Client: What is the target, and where does the binder sit?

Consultant: It is an HMA domain-containing protein from Actinomycetota. The site spans a helix, a strand and adjoining loops, faced by helices 1 and 3 of an 88-residue minibinder. All structures and outcomes here are computed, not measured.

Client: The target sequence is: MSTTTYQVQGMTCGHCVGSVSREVGRLEGVTRVEIELVPDGVSTVTVTSAAPLETTQVALAVAEVGYELTGALS

The starting binder is: WSPRSRRLRRKVDEAKRYIDEYVKGVLSGRNPSEELFEKALRLADEAERAIEKEDENGAFIEDFATLKKLRSLLFRERMRLLERLAAQ

Predicted structure:
């Protein structure tokens, strides 16, 4: 069981939160996605997974929705 | 799998691993080396060219598209690192 918190710039609304949660949640092994929205600032996306995810997989998933990872914290 | 397909899979996976190491490093606040960046880029280029030349069945179409996106991400994170270093 692995938990990693990512920082994401630029999320503004609940629809964005839903889209990011859905896209990251589709990654293999992800069991939980928690998002702490900070409109027009640095939000956090906390991902719980069976094994550590490749950071690039999360980065691409977030980019697919239109946002950008700006940091990663274990 | 054919010998060609197994070789392509290995090349793609190796490129992805090196890109991930660099990107994870920068996003985690570390300063990955220029040598790691250059190797990640070289491996991505080699994997892409190998797919173009050898993937007659289209089995690696998604891998090719993913490598293009990962290359962009690799350059973005290198820019982030350079900006961080310039601010010191």
């Amino acid at each position: 069981m692995s938990t990693t918190t990512y920082q994401v710039q630029g999320m503004t609304c609940g629809h964005c939160v839903g889209s990011v949660s859905r896209e990251v949640g589709r990654l293999e092994g992800v069991t939980r996605v928690e998002i702490e929205l900070v409109p027009d600032g640095v939000s956090t996306v906390t991902v719980t997974s069976a094994a550590p995810l490749e950071t690039t997989q999360v980065a691409l998933a977030v980019a697919e929705v239109g946002y950008e990872l700006t940091g990663a914290l274990s | 799998w054919s010998p060609r397909s197994r070789r392509l899979r290995r090349k793609v996976d190796e490129a992805k691993r090196y890109i991930d190491e660099y990107v994870k490093g920068v996003l985690s606040g570390r300063n990955p080396s220029e040598e790691l960046f250059e190797k990640a880029l070289r491996l991505a280029d080699e994997a892409e060219r190998a797919i173009e030349k050898e993937d007659e069945n289209g089995a690696f179409i998604e891998d090719f598209a993913t490598l293009k996106k990962l290359r962009s991400l690799l350059f973005r994170e290198r820019m982030r690192l350079l900006e961080r270093l310039a601010a010191q």

Binder L70 packs against target T56 and L60, while R80 salt-bridges target E68 and hydrogen-bonds to the L69 backbone. What do L70→F and R80→K do?

Consultant: That candidate is predicted to bind far worse, with no reliable pose. The shorter lysine may miss arginine's partners, but the two effects cannot be separated.

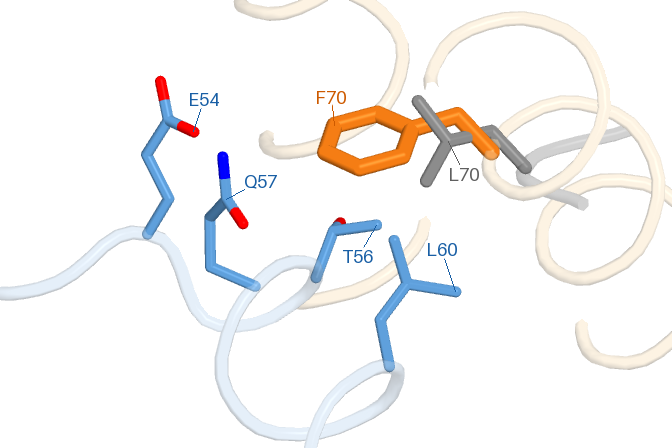
L70→F, with the old side chain gray, the new one orange, and target E54, T56, Q57 and L60 blue. These views use one predicted model apiece and draw its polar contacts as dashes; the text follows the consensus of the predictions, so the two can differ.

Client: And L27→A with L73→F? L27 lies against target L69, T70 and G71, sharing a backbone hydrogen bond with A72; L73 touches target T56 and A59.

Consultant: It is a far poorer predicted binder, without a convincing placement. Alanine may be too small to cover the target strand.

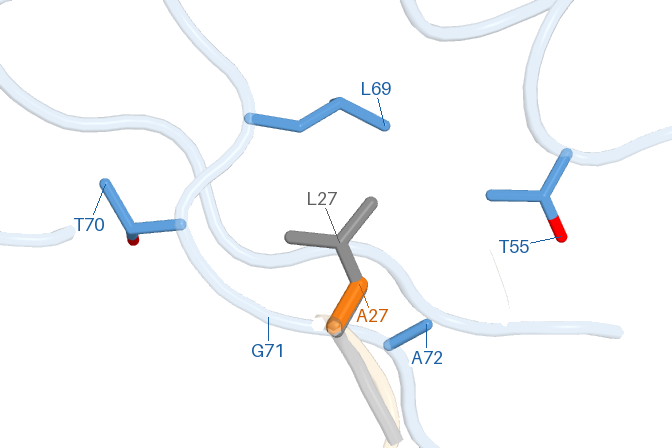
L27→A, overlaid on the earlier pose, beside target L69 through A72.

Client: What about K24→Q and L70→I? K24 touches target T55, and L70 meets T56 and L60.

Consultant: This is predicted to bind worse. Both positions keep their partners, and binder K69 and L73 gain target L60, but binder D20 loses a hydrogen bond to T56. Perhaps the packing shifts.

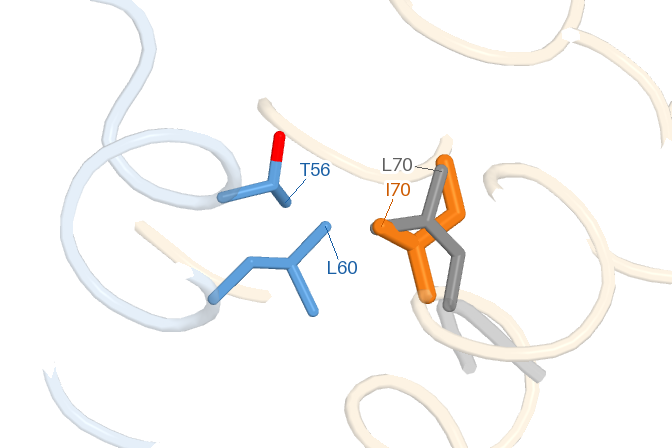
L70→I beside target T56 and L60.

Client: How about K16→R and L73→F? K16 has no steady contact; L73 touches target T56 and A59.

Consultant: The pair is predicted to bind far better and becomes the running best. R16 grazes target E54, Q57 and L60, F73 packs against A59 and L60, and binder K69 gains L60. The ring probably covers this nonpolar patch more fully, though neither replacement is tested alone.

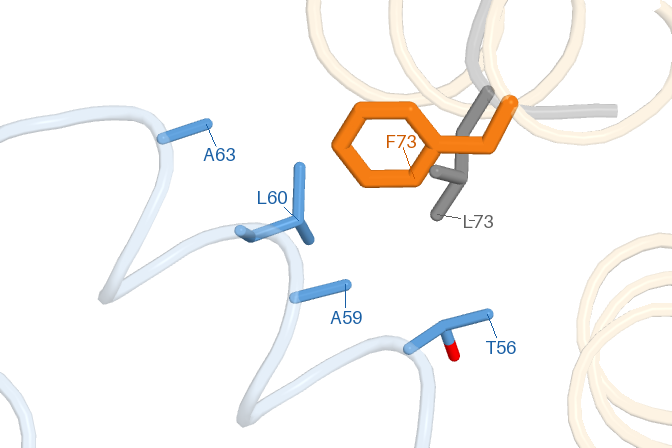
L73→F beside target T56, A59, L60 and A63.

Client: What of A65→E and R71→K, where neither original residue steadily touches the target?

Consultant: They give a better predicted binder, and both join the running best. Neither new residue makes a steady contact, so the contacts leave the gain unexplained.

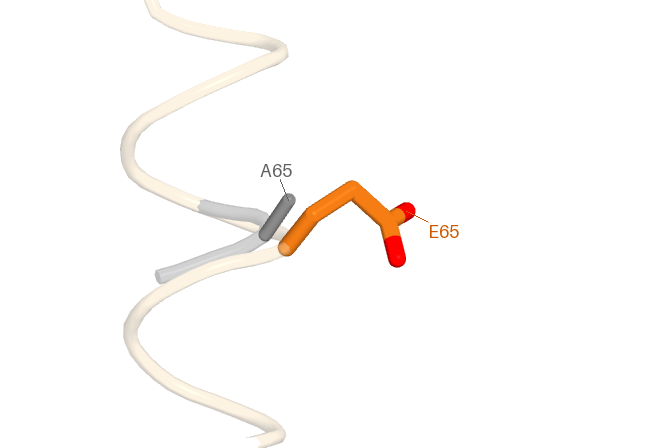
A65→E, with no target residue near enough to draw.

Client: And L27→F with S28→T? L27 covers target L69 through G71, and S28 brushes A72.

Consultant: This candidate is predicted to bind far worse. No dependable pose emerges, leaving the cause unclear.

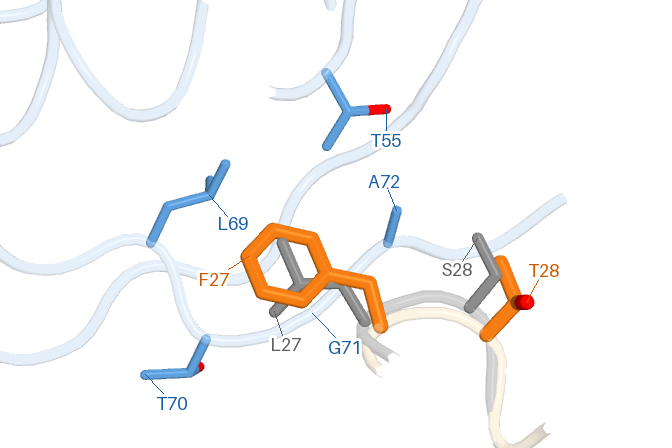
L27→F and S28→T beside target T55 and L69 through A72.

Client: Suppose L27→Y, on that same stretch, accompanies L70→F, over target T56 and L60?

Consultant: That is a poorer predicted binder. Y27 keeps leucine's contacts and adds target T55 and A59, while F70 trades L60 for E54 and Q57. Binder D20 shifts its packing from T56 to T55. Moving a ring toward polar neighbors may cost more than the added contacts return.

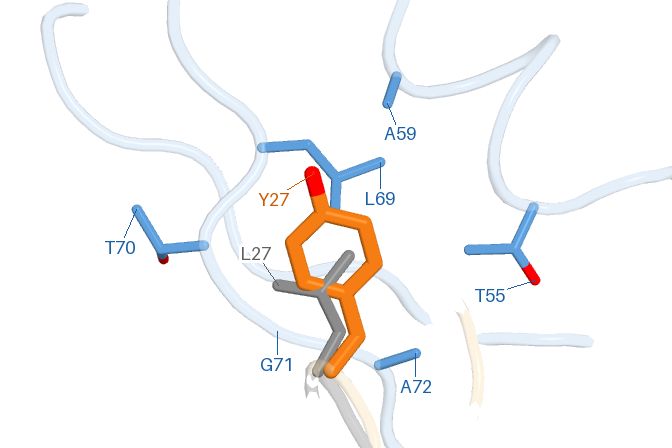
L27→Y beside target T55, A59 and L69 through A72.

Client: What happens with K24→I and R80→E? K24 touches target T55; R80 engages E68 and the L69 backbone.

Consultant: It is predicted to bind far worse, and its placement is uncertain. Glutamate likely turns attraction to target E68 into repulsion.

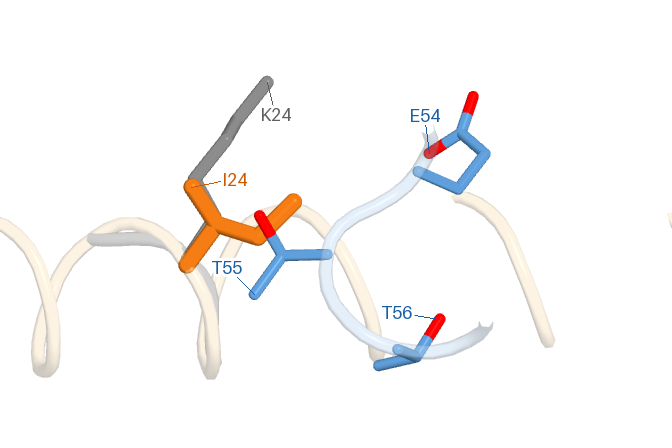
K24→I, overlaid on the earlier pose, beside target E54, T55 and T56.

Client: In the running best, F73 covers target A59, L60 and A63, and R76 touches and salt-bridges E68. How do F73→I and R76→D fare?

Consultant: They make a poorer predicted binder. I73 keeps A59 and L60 but misses A63, and D76 puts negative charge near E68. Reduced packing and repulsion may both contribute.

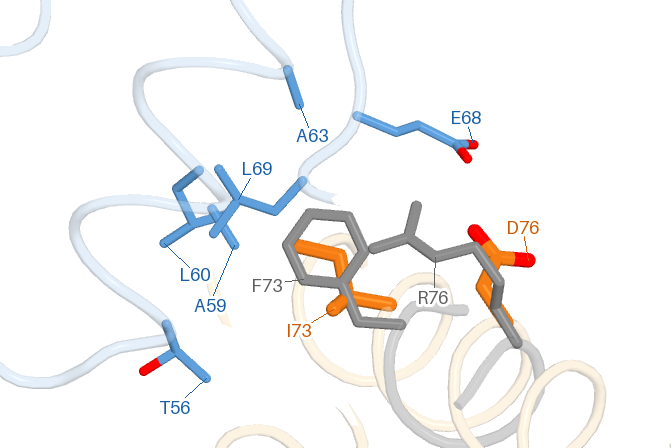
F73→I and R76→D beside target A59, L60, A63 and E68.

Client: And D20→N with E77→I? D20 packs against target E54 and T56, hydrogen-bonding to T56 and the T55 and T56 backbone. E77 sits near the like-charged target E68.

Consultant: The result is predicted to bind worse. N20 keeps those bonds and adds one to E54, and I77 grazes target L69. However, binder K24 loses T55, while K69 and F73 lose L60. Aspartate's charge may seat the binder better at the start of the target helix.

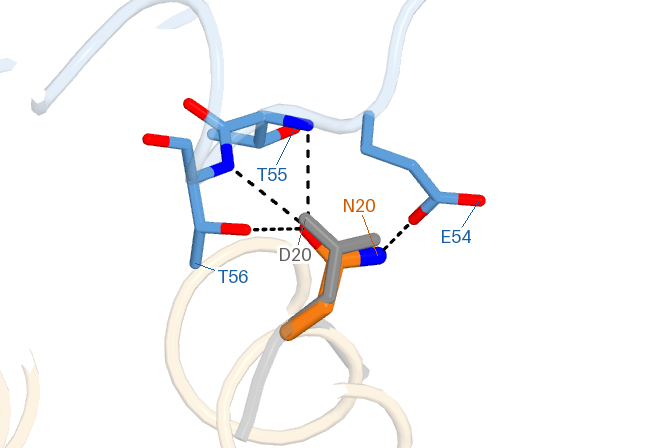
D20→N beside target E54, T55 and T56.

Client: What about F73→H, over target A59, L60 and A63, with R80→L, at E68 and L69?

Consultant: A far poorer predicted binder results, lacking a trustworthy pose. Leucine cannot form a salt bridge, and the more polar histidine may suit the nonpolar patch less well.

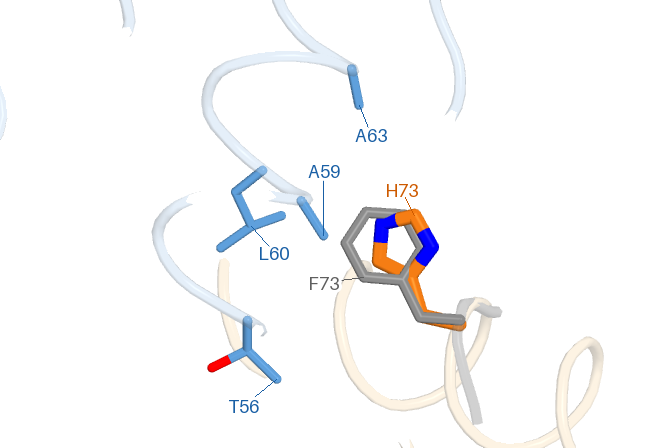
F73→H beside target T56, A59, L60 and A63.

Client: How about D20→Y and L70→M? D20 hydrogen-bonds to target T55 and T56; L70 touches T56 and L60.

Consultant: Together they are predicted to bind far worse, with no clear docking arrangement. Tyrosine probably cannot reproduce aspartate's compact hydrogen bonding.

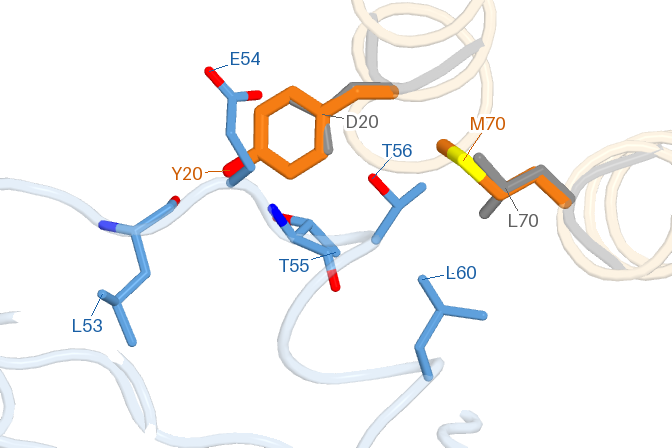
D20→Y and L70→M, overlaid on the earlier pose, beside target E54, T55, T56 and L60.

Client: And T66→S with R76→K? T66 brushes target L60, and R76 pairs with E68.

Consultant: This is a far poorer predicted binder. Yet S66 still brushes L60, and K76 keeps the packing and salt bridge, so the contacts do not explain the drop.

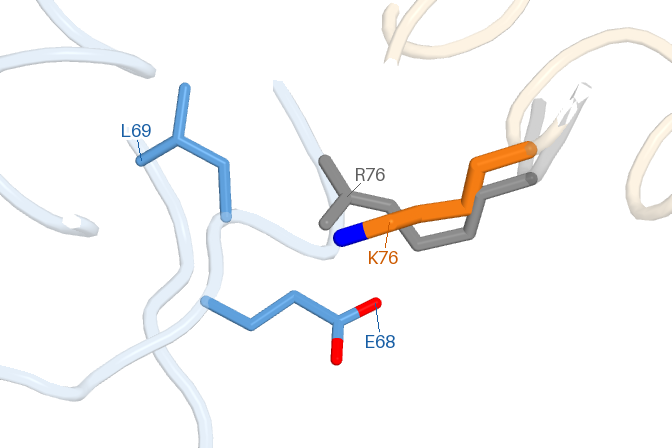
R76→K beside target E68 and L69.

Client: What of D20→L, at target E54 through T56, with L27→I, along L69 through A72?

Consultant: That candidate is predicted to bind far worse and cannot be placed reliably. Leucine's side chain forms no hydrogen bonds, and isoleucine's branching may fit the strand poorly.

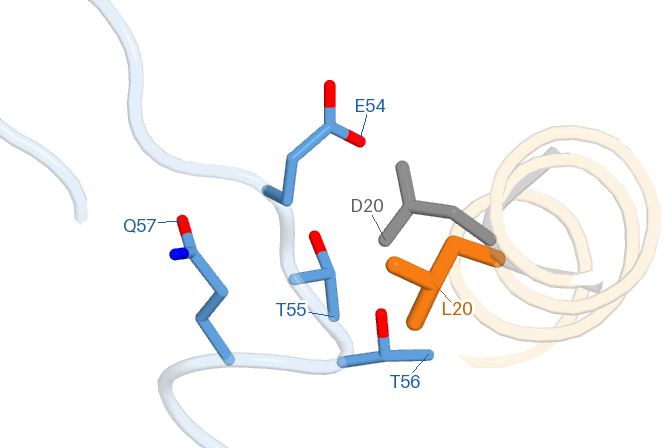
D20→L, overlaid on the earlier pose, beside target E54 through Q57.

Client: Suppose D20→R comes with K24→Y, where both original residues contact target T55?

Consultant: It is a far poorer predicted binder, with no settled pose. Arginine is long and positive, probably a mismatch for the backbone amides that begin a helix.

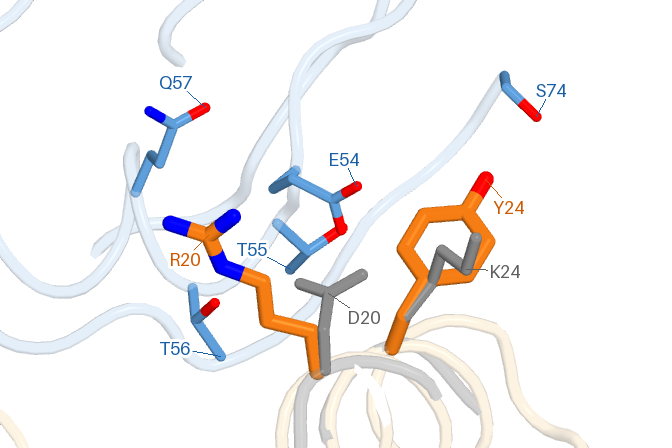
D20→R and K24→Y, overlaid on the earlier pose, beside target E54 through Q57.

Client: And S28→M with A59→V? S28 brushes target A72; the binder's own A59, in a loop, has no steady contact.

Consultant: This is predicted to bind better and becomes the running best. M28 packs against A72, while V59 makes no steady contact. Methionine's nonpolar reach may extend the interface, although V59 could contribute indirectly.

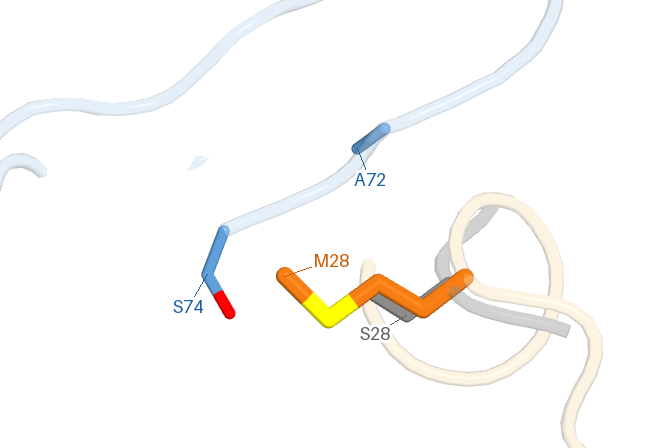
S28→M beside target A72 and S74.

Client: Which candidate ranks highest overall?

Consultant: The one carrying K16→R, S28→M, A59→V, A65→E, R71→K and L73→F, which is predicted to bind far better than the start, with a confidently modelled interface. Its sequence is: WSPRSRRLRRKVDEARRYIDEYVKGVLMGRNPSEELFEKALRLADEAERAIEKEDENGVFIEDFETLKKLKSFLFRERMRLLERLAAQ

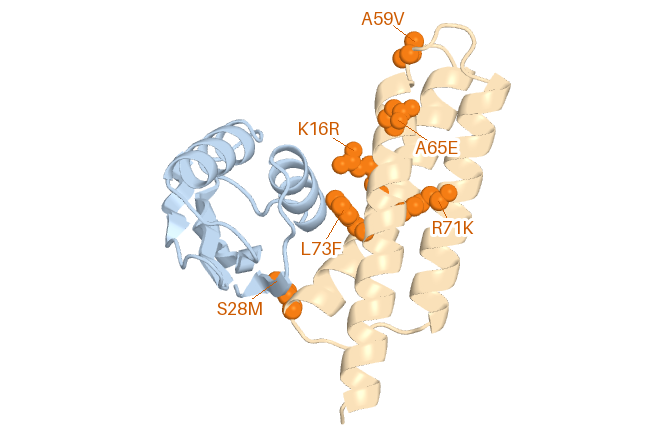
The final complex, with the target pale blue, the binder pale orange and side chains differing from the start as orange spheres.

Client: So what does this target want from a binder?

Consultant: On helix 1, the predictions favor a short, charged hydrogen-bond acceptor, D20, at target T55 and T56, with V23 and K24 packing alongside. Nonpolar L27 and M28 cover target L69 through A72.

On helix 3, they favor leucine at 70 against target T56 and L60, and phenylalanine at 73 over A59, L60 and A63. Positive side chains meet the target's acids: K69 pairs with E64, and R76 and R80 with E68.

They argue against replacing binder D20, L27 or L70, placing acids at 76 or 80, or assuming lysine can stand in for those arginines. Because the replacements come in pairs, each single-position preference remains an inference.